Biochemist: The target is Hsp20.1, a plant small heat shock protein. Where does the 68-residue minibinder sit on it?

Target sequence: MALIPQLLESIFQPLSLNDSSTSKFVNPRVDWKENEDAHVFKVDLPGLNKEEIKVEIEEGKVLQISGEIKGVDLNKEDQKKENETWRRVERPRGKFCRRFWLPENAKIDEVKASMENGVLTLTIPKQEIKKPEVKTIEIN

Starting binder: SPPEYEIEELPDGGTRVRFTDAFYAARKDHRYKYVDYTFDANGRLVETAVAETNKKGYESESIFILDQ

Backbone model:
């Protein structure tokens, strides 16, 4: 634990997670809707093929959506390209990972996934929550 | 009680620092459950994670993997 003061110093300098520079991290936007029949997730993943995306359910009913967007890495683009100048690089690149804790009513063995027009749709049917057994105690 | 963070040593020699909901309880939005900062064995920050809860109790986590 000799490094704790140095670690704290590193944390305090870059603490804002909601400013515009955070949008350069590639985590996708996600909508989560629940109706009577299902939980439905819509995930914006423009430009990715379904083979570039992993959808996993971990123990404890954790839905994980992960992958990597290939893009311009200016640290690697400083190789000697004489006829090109980057004027603006704003598209996100890098690895992404979103996790969602599904409620008990989710049938995680029946998840359906499809992708169209750069939008991943996950549909997770709901199940009835088993009602606890109730015993009535007779008073004599 | 003044604890502002929890420390976990990772099997690869890295360190994870977790700030819990008590750290963010002074914020009126009540949206953060925890914020994690993960460091490698050399002390470099390699990952952050933000866990949130909405008003209906649904939980999510966003993981930000920093450039390597």
């Amino acid at each position: 634990m000799a490094l704790i003061p140095q670690l704290l110093e590193s944390i305090f300098q870059p603490l804002s997670l909601n400013d515009s520079s955070t949008s350069k991290f590639v985590n996708p936007r996600v909508d989560w809707k629940e109706n009577e029949d299902a939980h439905v997730f819509k995930v914006d993943l423009p430009g990715l093929n379904k083979e570039e995306i992993k959808v996993e359910i971990e123990e404890g009913k954790v839905l994980q959506i992960s992958g990597e967007i290939k893009g311009v890495d200016l640290n690697k683009e400083d190789q000697k390209k004489e006829n090109e100048t980057w004027r603006r690089v704003e598209r996100p690149r890098g690895k992404f990972c979103r996790r969602f804790w599904l409620p008990e009513n989710a049938k995680i063995d029946e998840v359906k996934a499809s992708m169209e027009n750069g939008v991943l749709t996950l549909t997770i049917p709901k199940q009835e929550i088993k009602k606890p057994e109730v015993k009535t105690i007779e008073i004599n | 009680s003044p604890p502002e963070y929890e420390i976990e040593e990772l099997p690869d020699g890295g360190t994870r620092v977790r700030f819990t909901d008590a750290f963010y309880a002074a914020r009126k939005d009540h949206r953060y459950k925890y914020v994690d900062y993960t460091f490698d064995a050399n002390g470099r920050l390699v990952e952050t994670a933000v866990a949130e809860t909405n008003k209906k109790g649904y939980e999510s986590e966003s993981i930000f993997i920093l450039d390597q």

Structural biologist: The binder's fifth strand pairs with the target strand around C97 to W101, while its other strands meet greasy helical residues, including target I4, L7, L8 and I11. All structures and binding effects here are computed predictions, with no laboratory measurement behind them.

Biochemist: Take each candidate against the working design, the best so far. What does the binder swap E59P do?

Structural biologist: Predicted affinity is far higher, so it is carried forward. Proline keeps the glutamate's backbone hydrogen bond and contact with target W101. The pose shifts, and binder F64 reaches target V26, I69 and P92. The unchanged local contacts don't explain the gain.

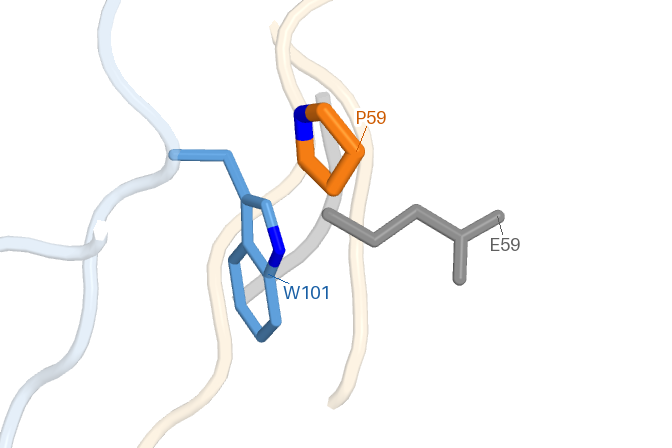
E59P beside target W101, with the old binder laid onto the new pose, the old side chain gray, the new orange and the target blue. Dashes in these pictures mark polar contacts in a single prediction; a bond that most other predictions lack is treated as absent in the text.

Biochemist: And I65T/L66Y, further along that strand?

Structural biologist: The pair gives higher predicted affinity and joins the working design. Threonine preserves the backbone bond to target K95. Leucine only grazes target R93 and G94, whereas the larger tyrosine rests against V26. That may help, but neither swap is tested alone.

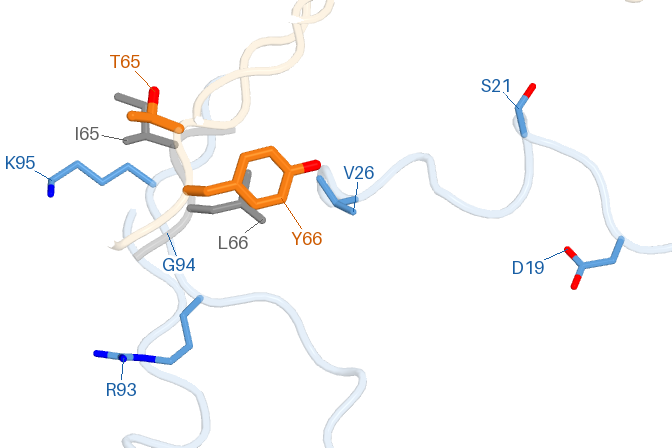
I65T/L66Y with target V26, R93, G94 and K95.

Biochemist: What about F64D/T65Q?

Structural biologist: Predicted affinity is lower, and both are dropped. Binder F64 lies against target V26, N27 and the stretch from P92 to F96. Aspartate retains only V26 of these, though it adds a salt bridge to target R98. Glutamine keeps the K95 backbone bond, so losing the ring is the likelier cause.

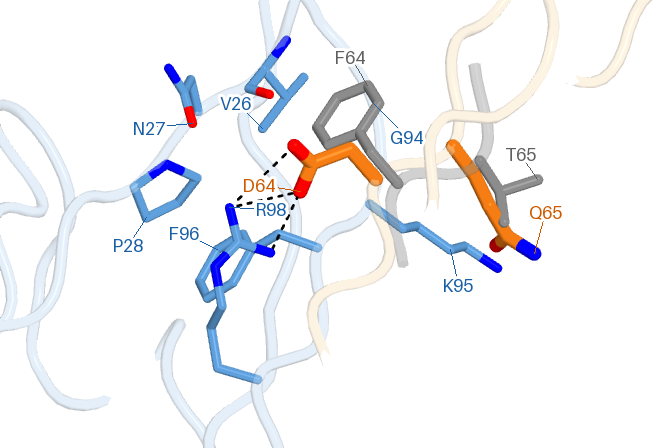
F64D/T65Q with target V26, N27, K95, F96 and R98.

Biochemist: A51F, on the fourth strand?

Structural biologist: Predicted affinity is about the same. Neither side chain has a steady target contact, so the bulk seems to add nothing. Alanine stays.

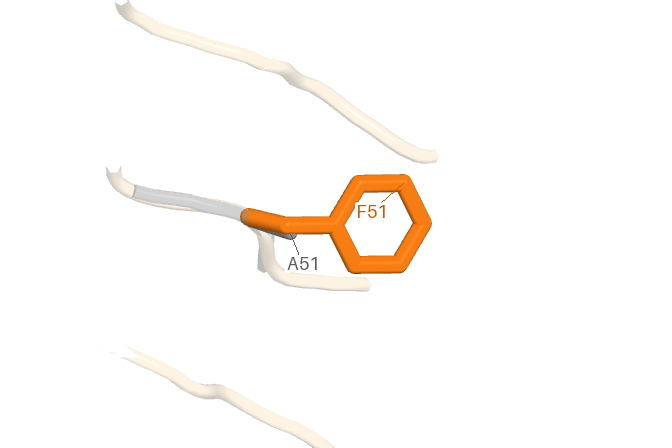
A51F, with no target residue near enough to draw.

Biochemist: How does I7V/I63V fare?

Structural biologist: It leaves predicted affinity essentially level and isn't kept. Binder position 7 still touches target I4, and position 63 still bonds to target C97 through its backbone, which a shorter side chain can do equally well.

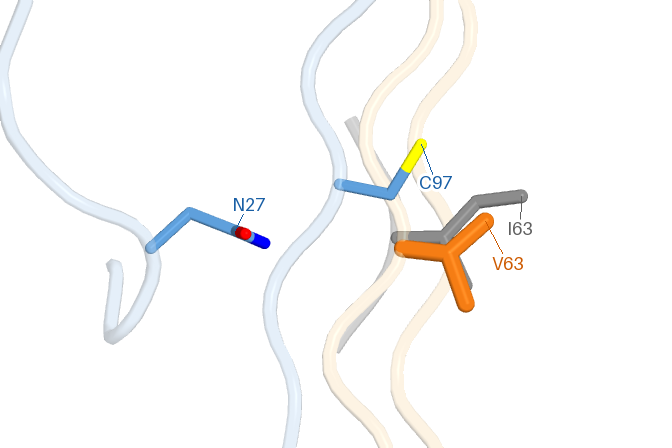
I63V with target N27 and C97.

Biochemist: F23Y/K56H, in the helix and a loop?

Structural biologist: There is little change in predicted affinity, and neither is adopted. Binder position 23 loses its contact with target F12, and position 56 its faint touch on target E34, suggesting both contacts are dispensable.

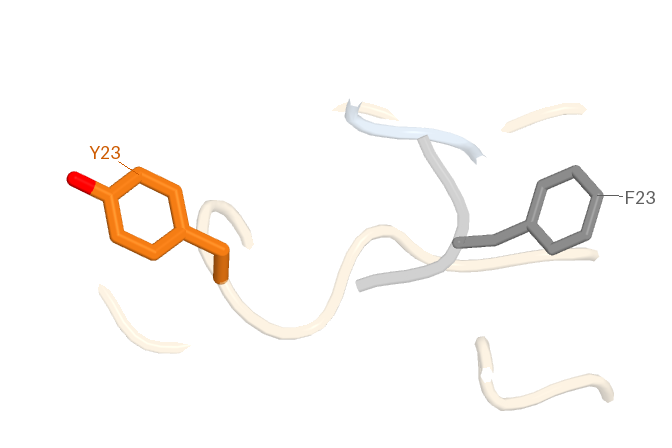
F23Y, with the old binder laid onto the new pose and no target residue close enough to show.

Biochemist: Back on the fifth strand, what does E61W do?

Structural biologist: Predicted affinity is far lower, so glutamate stays. Binder E61 makes both a backbone bond and a salt bridge with target R99, and leans on W101. With tryptophan, the binder cannot be placed reliably. Lost charge pairing or excess bulk could be responsible.

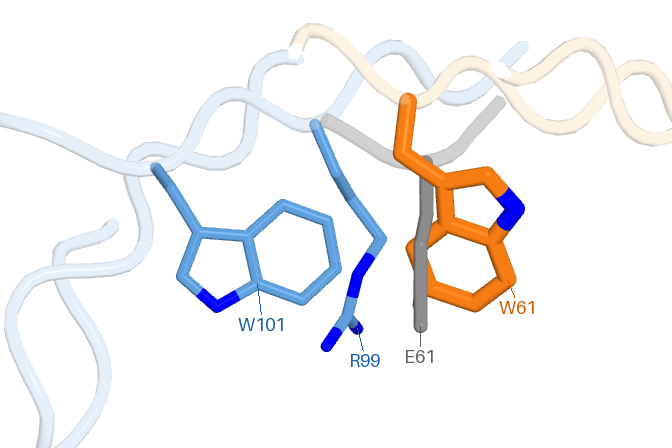
E61W with target R99 and W101.

Biochemist: And E61W/F64H?

Structural biologist: This candidate also has far lower predicted affinity and is discarded. It removes the salt bridge and puts a smaller, more polar ring at position 64. The pose is uncertain, and since E61W alone causes a large drop, histidine's share is unknown.

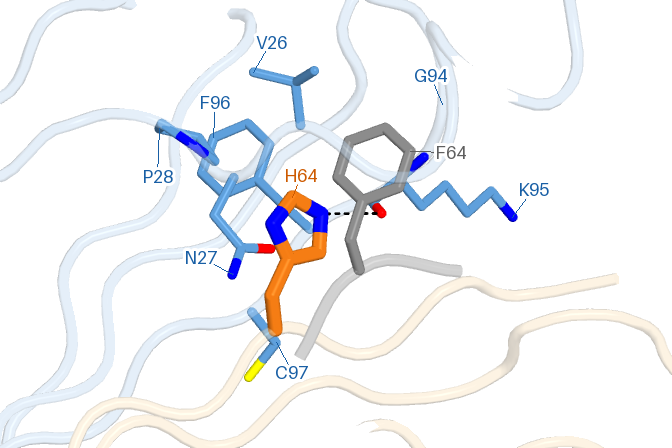
F64H with target V26, N27, G94, K95 and F96.

Biochemist: What happens with Y5M/E61Y?

Structural biologist: Again predicted affinity is far lower, and the working design stands. Binder Y5 ordinarily touches target L8, but this candidate has no trustworthy pose to inspect. Replacing E61 with an aromatic residue is the common thread, although methionine may contribute.

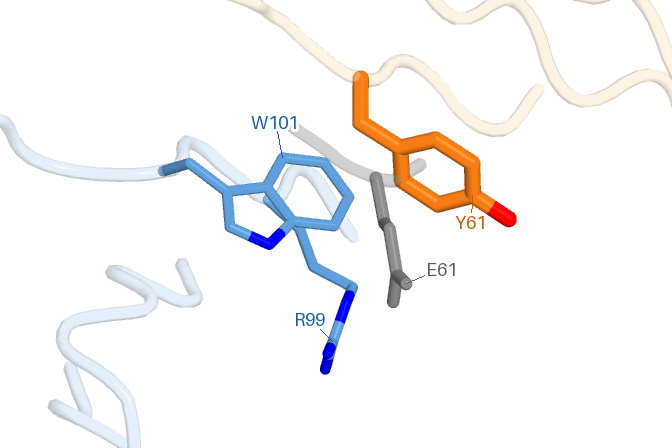
E61Y with target R99 and W101.

Biochemist: Y37F, on the third strand?

Structural biologist: Predicted affinity is higher, and the swap is kept. Tyrosine contacts target I11; phenylalanine reaches L15 and F25 as well. Shedding the hydroxyl probably suits this oily patch, since burying a polar group is costly. Elsewhere, binder Y24 gains a hydrogen bond to target T22, while binder S62 loses one to target R98.

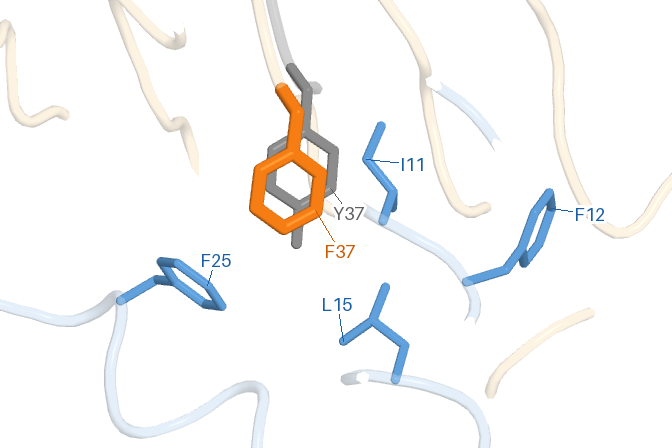
Y37F with target I11, F12, L15 and F25.

Biochemist: What about S60A, in the pairing strand?

Structural biologist: Predicted affinity hardly moves, so serine remains. Either small residue sits against target F100, and the hydroxyl appears unnecessary.

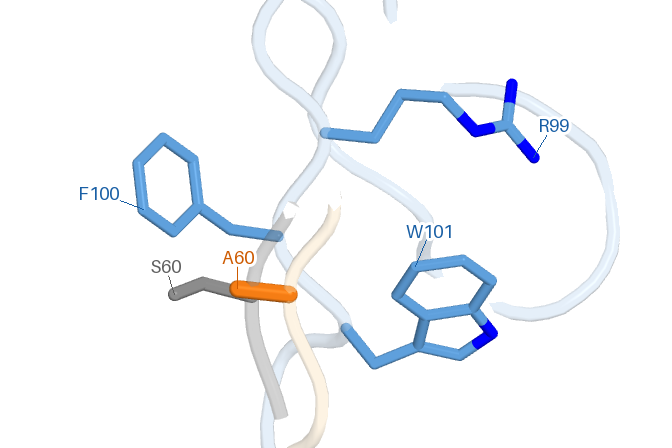
S60A with target R99, F100 and W101.

Biochemist: And next door, P59V?

Structural biologist: The candidate has comparable predicted affinity, and proline stays. Valine holds the backbone bond to target W101 but gives up proline's packing against it, so that packing seems to matter little.

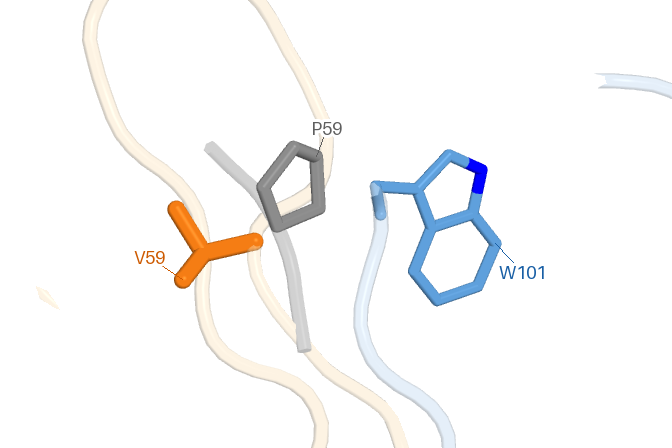
P59V with target W101.

Biochemist: E9L, on the first strand?

Structural biologist: No real difference in predicted affinity, so it is set aside. Like glutamate, leucine only brushes target I4, probably too lightly for its greasiness to count.

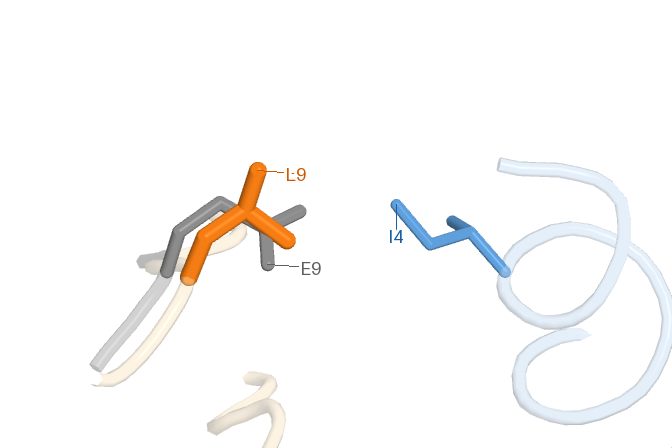
E9L with target I4.

Biochemist: How about P59L/Q68T?

Structural biologist: Predicted affinity is roughly unchanged, and neither carries forward. Leucine retains the backbone bond to target W101, while the binder's last residue skims target N75 either way. With valine and leucine both tolerated, the gain from E59P may owe more to removing glutamate than to proline's rigidity.

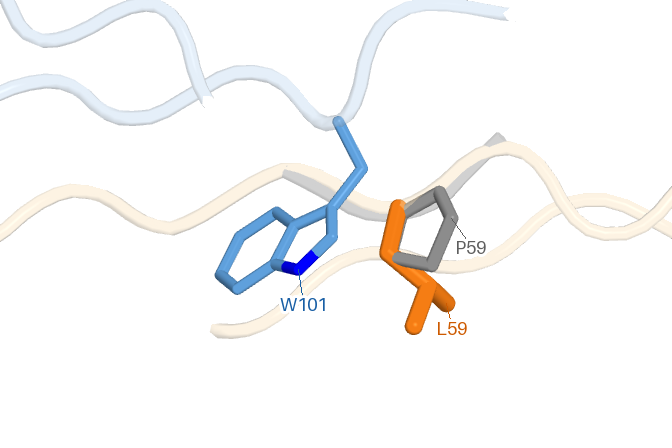
P59L with target W101.

Biochemist: V35L, on the third strand?

Structural biologist: Predicted affinity stays about level, so valine remains. It scarcely reaches target T22, whereas leucine settles against L15, T22 and F25. The contacts don't explain why that brings no gain.

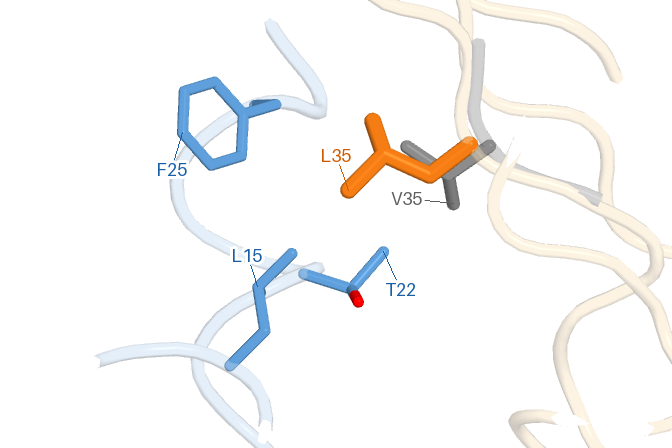
V35L with target L15, T22 and F25.

Biochemist: And Y32L, in a loop?

Structural biologist: Much the same predicted affinity results, and tyrosine is retained. Both residues lie against target T22, so that contact apparently needs no ring.

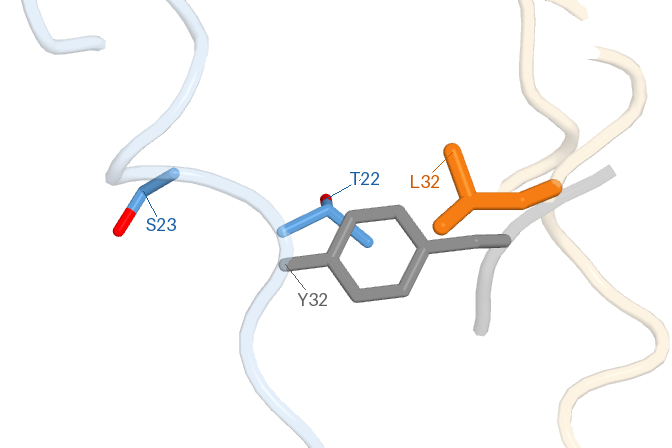
Y32L with target T22 and S23.

Biochemist: Which design comes out best overall?

Structural biologist: The one carrying Y37F/E59P/I65T/L66Y. Its predicted affinity is far higher than the starting binder's, and its interface is modelled with confidence.

Final binder: SPPEYEIEELPDGGTRVRFTDAFYAARKDHRYKYVDFTFDANGRLVETAVAETNKKGYPSESIFTYDQ

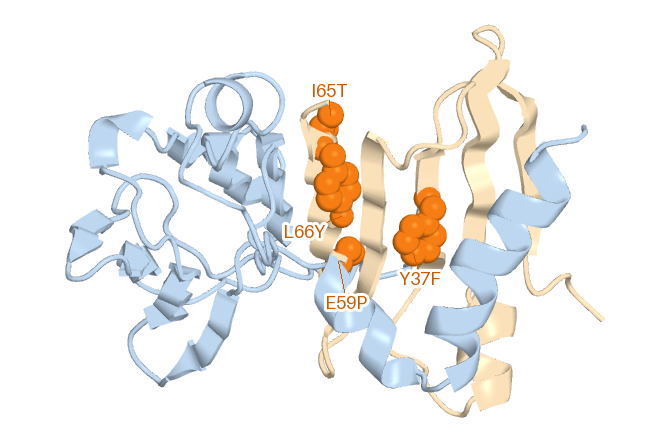
The whole final complex, with the target pale blue, the binder pale orange and side chains that differ from the start as orange spheres.

Biochemist: So what does this target want from a binder?

Structural biologist: The predictions favor a paired strand, with binder positions 59, 61, 63, 65 and 67 making backbone bonds to target W101, R99, C97, K95 and R93. Along it, they favor a nonpolar residue at 59, glutamate at 61 facing target R99, and phenylalanine at 64 against target P92 to F96. Binder T65 and Y66 help as a pair, though Y66 has no steady contact in the final complex. Facing the target's helical residues, the predictions favor a hydrophobic surface, especially phenylalanine at binder position 37 against target I11, L15 and F25.

On the binder, they argue against glutamate at 59, a large aromatic at 61, tyrosine's hydroxyl at 37 and, less certainly, aspartate at 64. Greasier or larger side chains at 9, 35 and 51 bring no predicted benefit.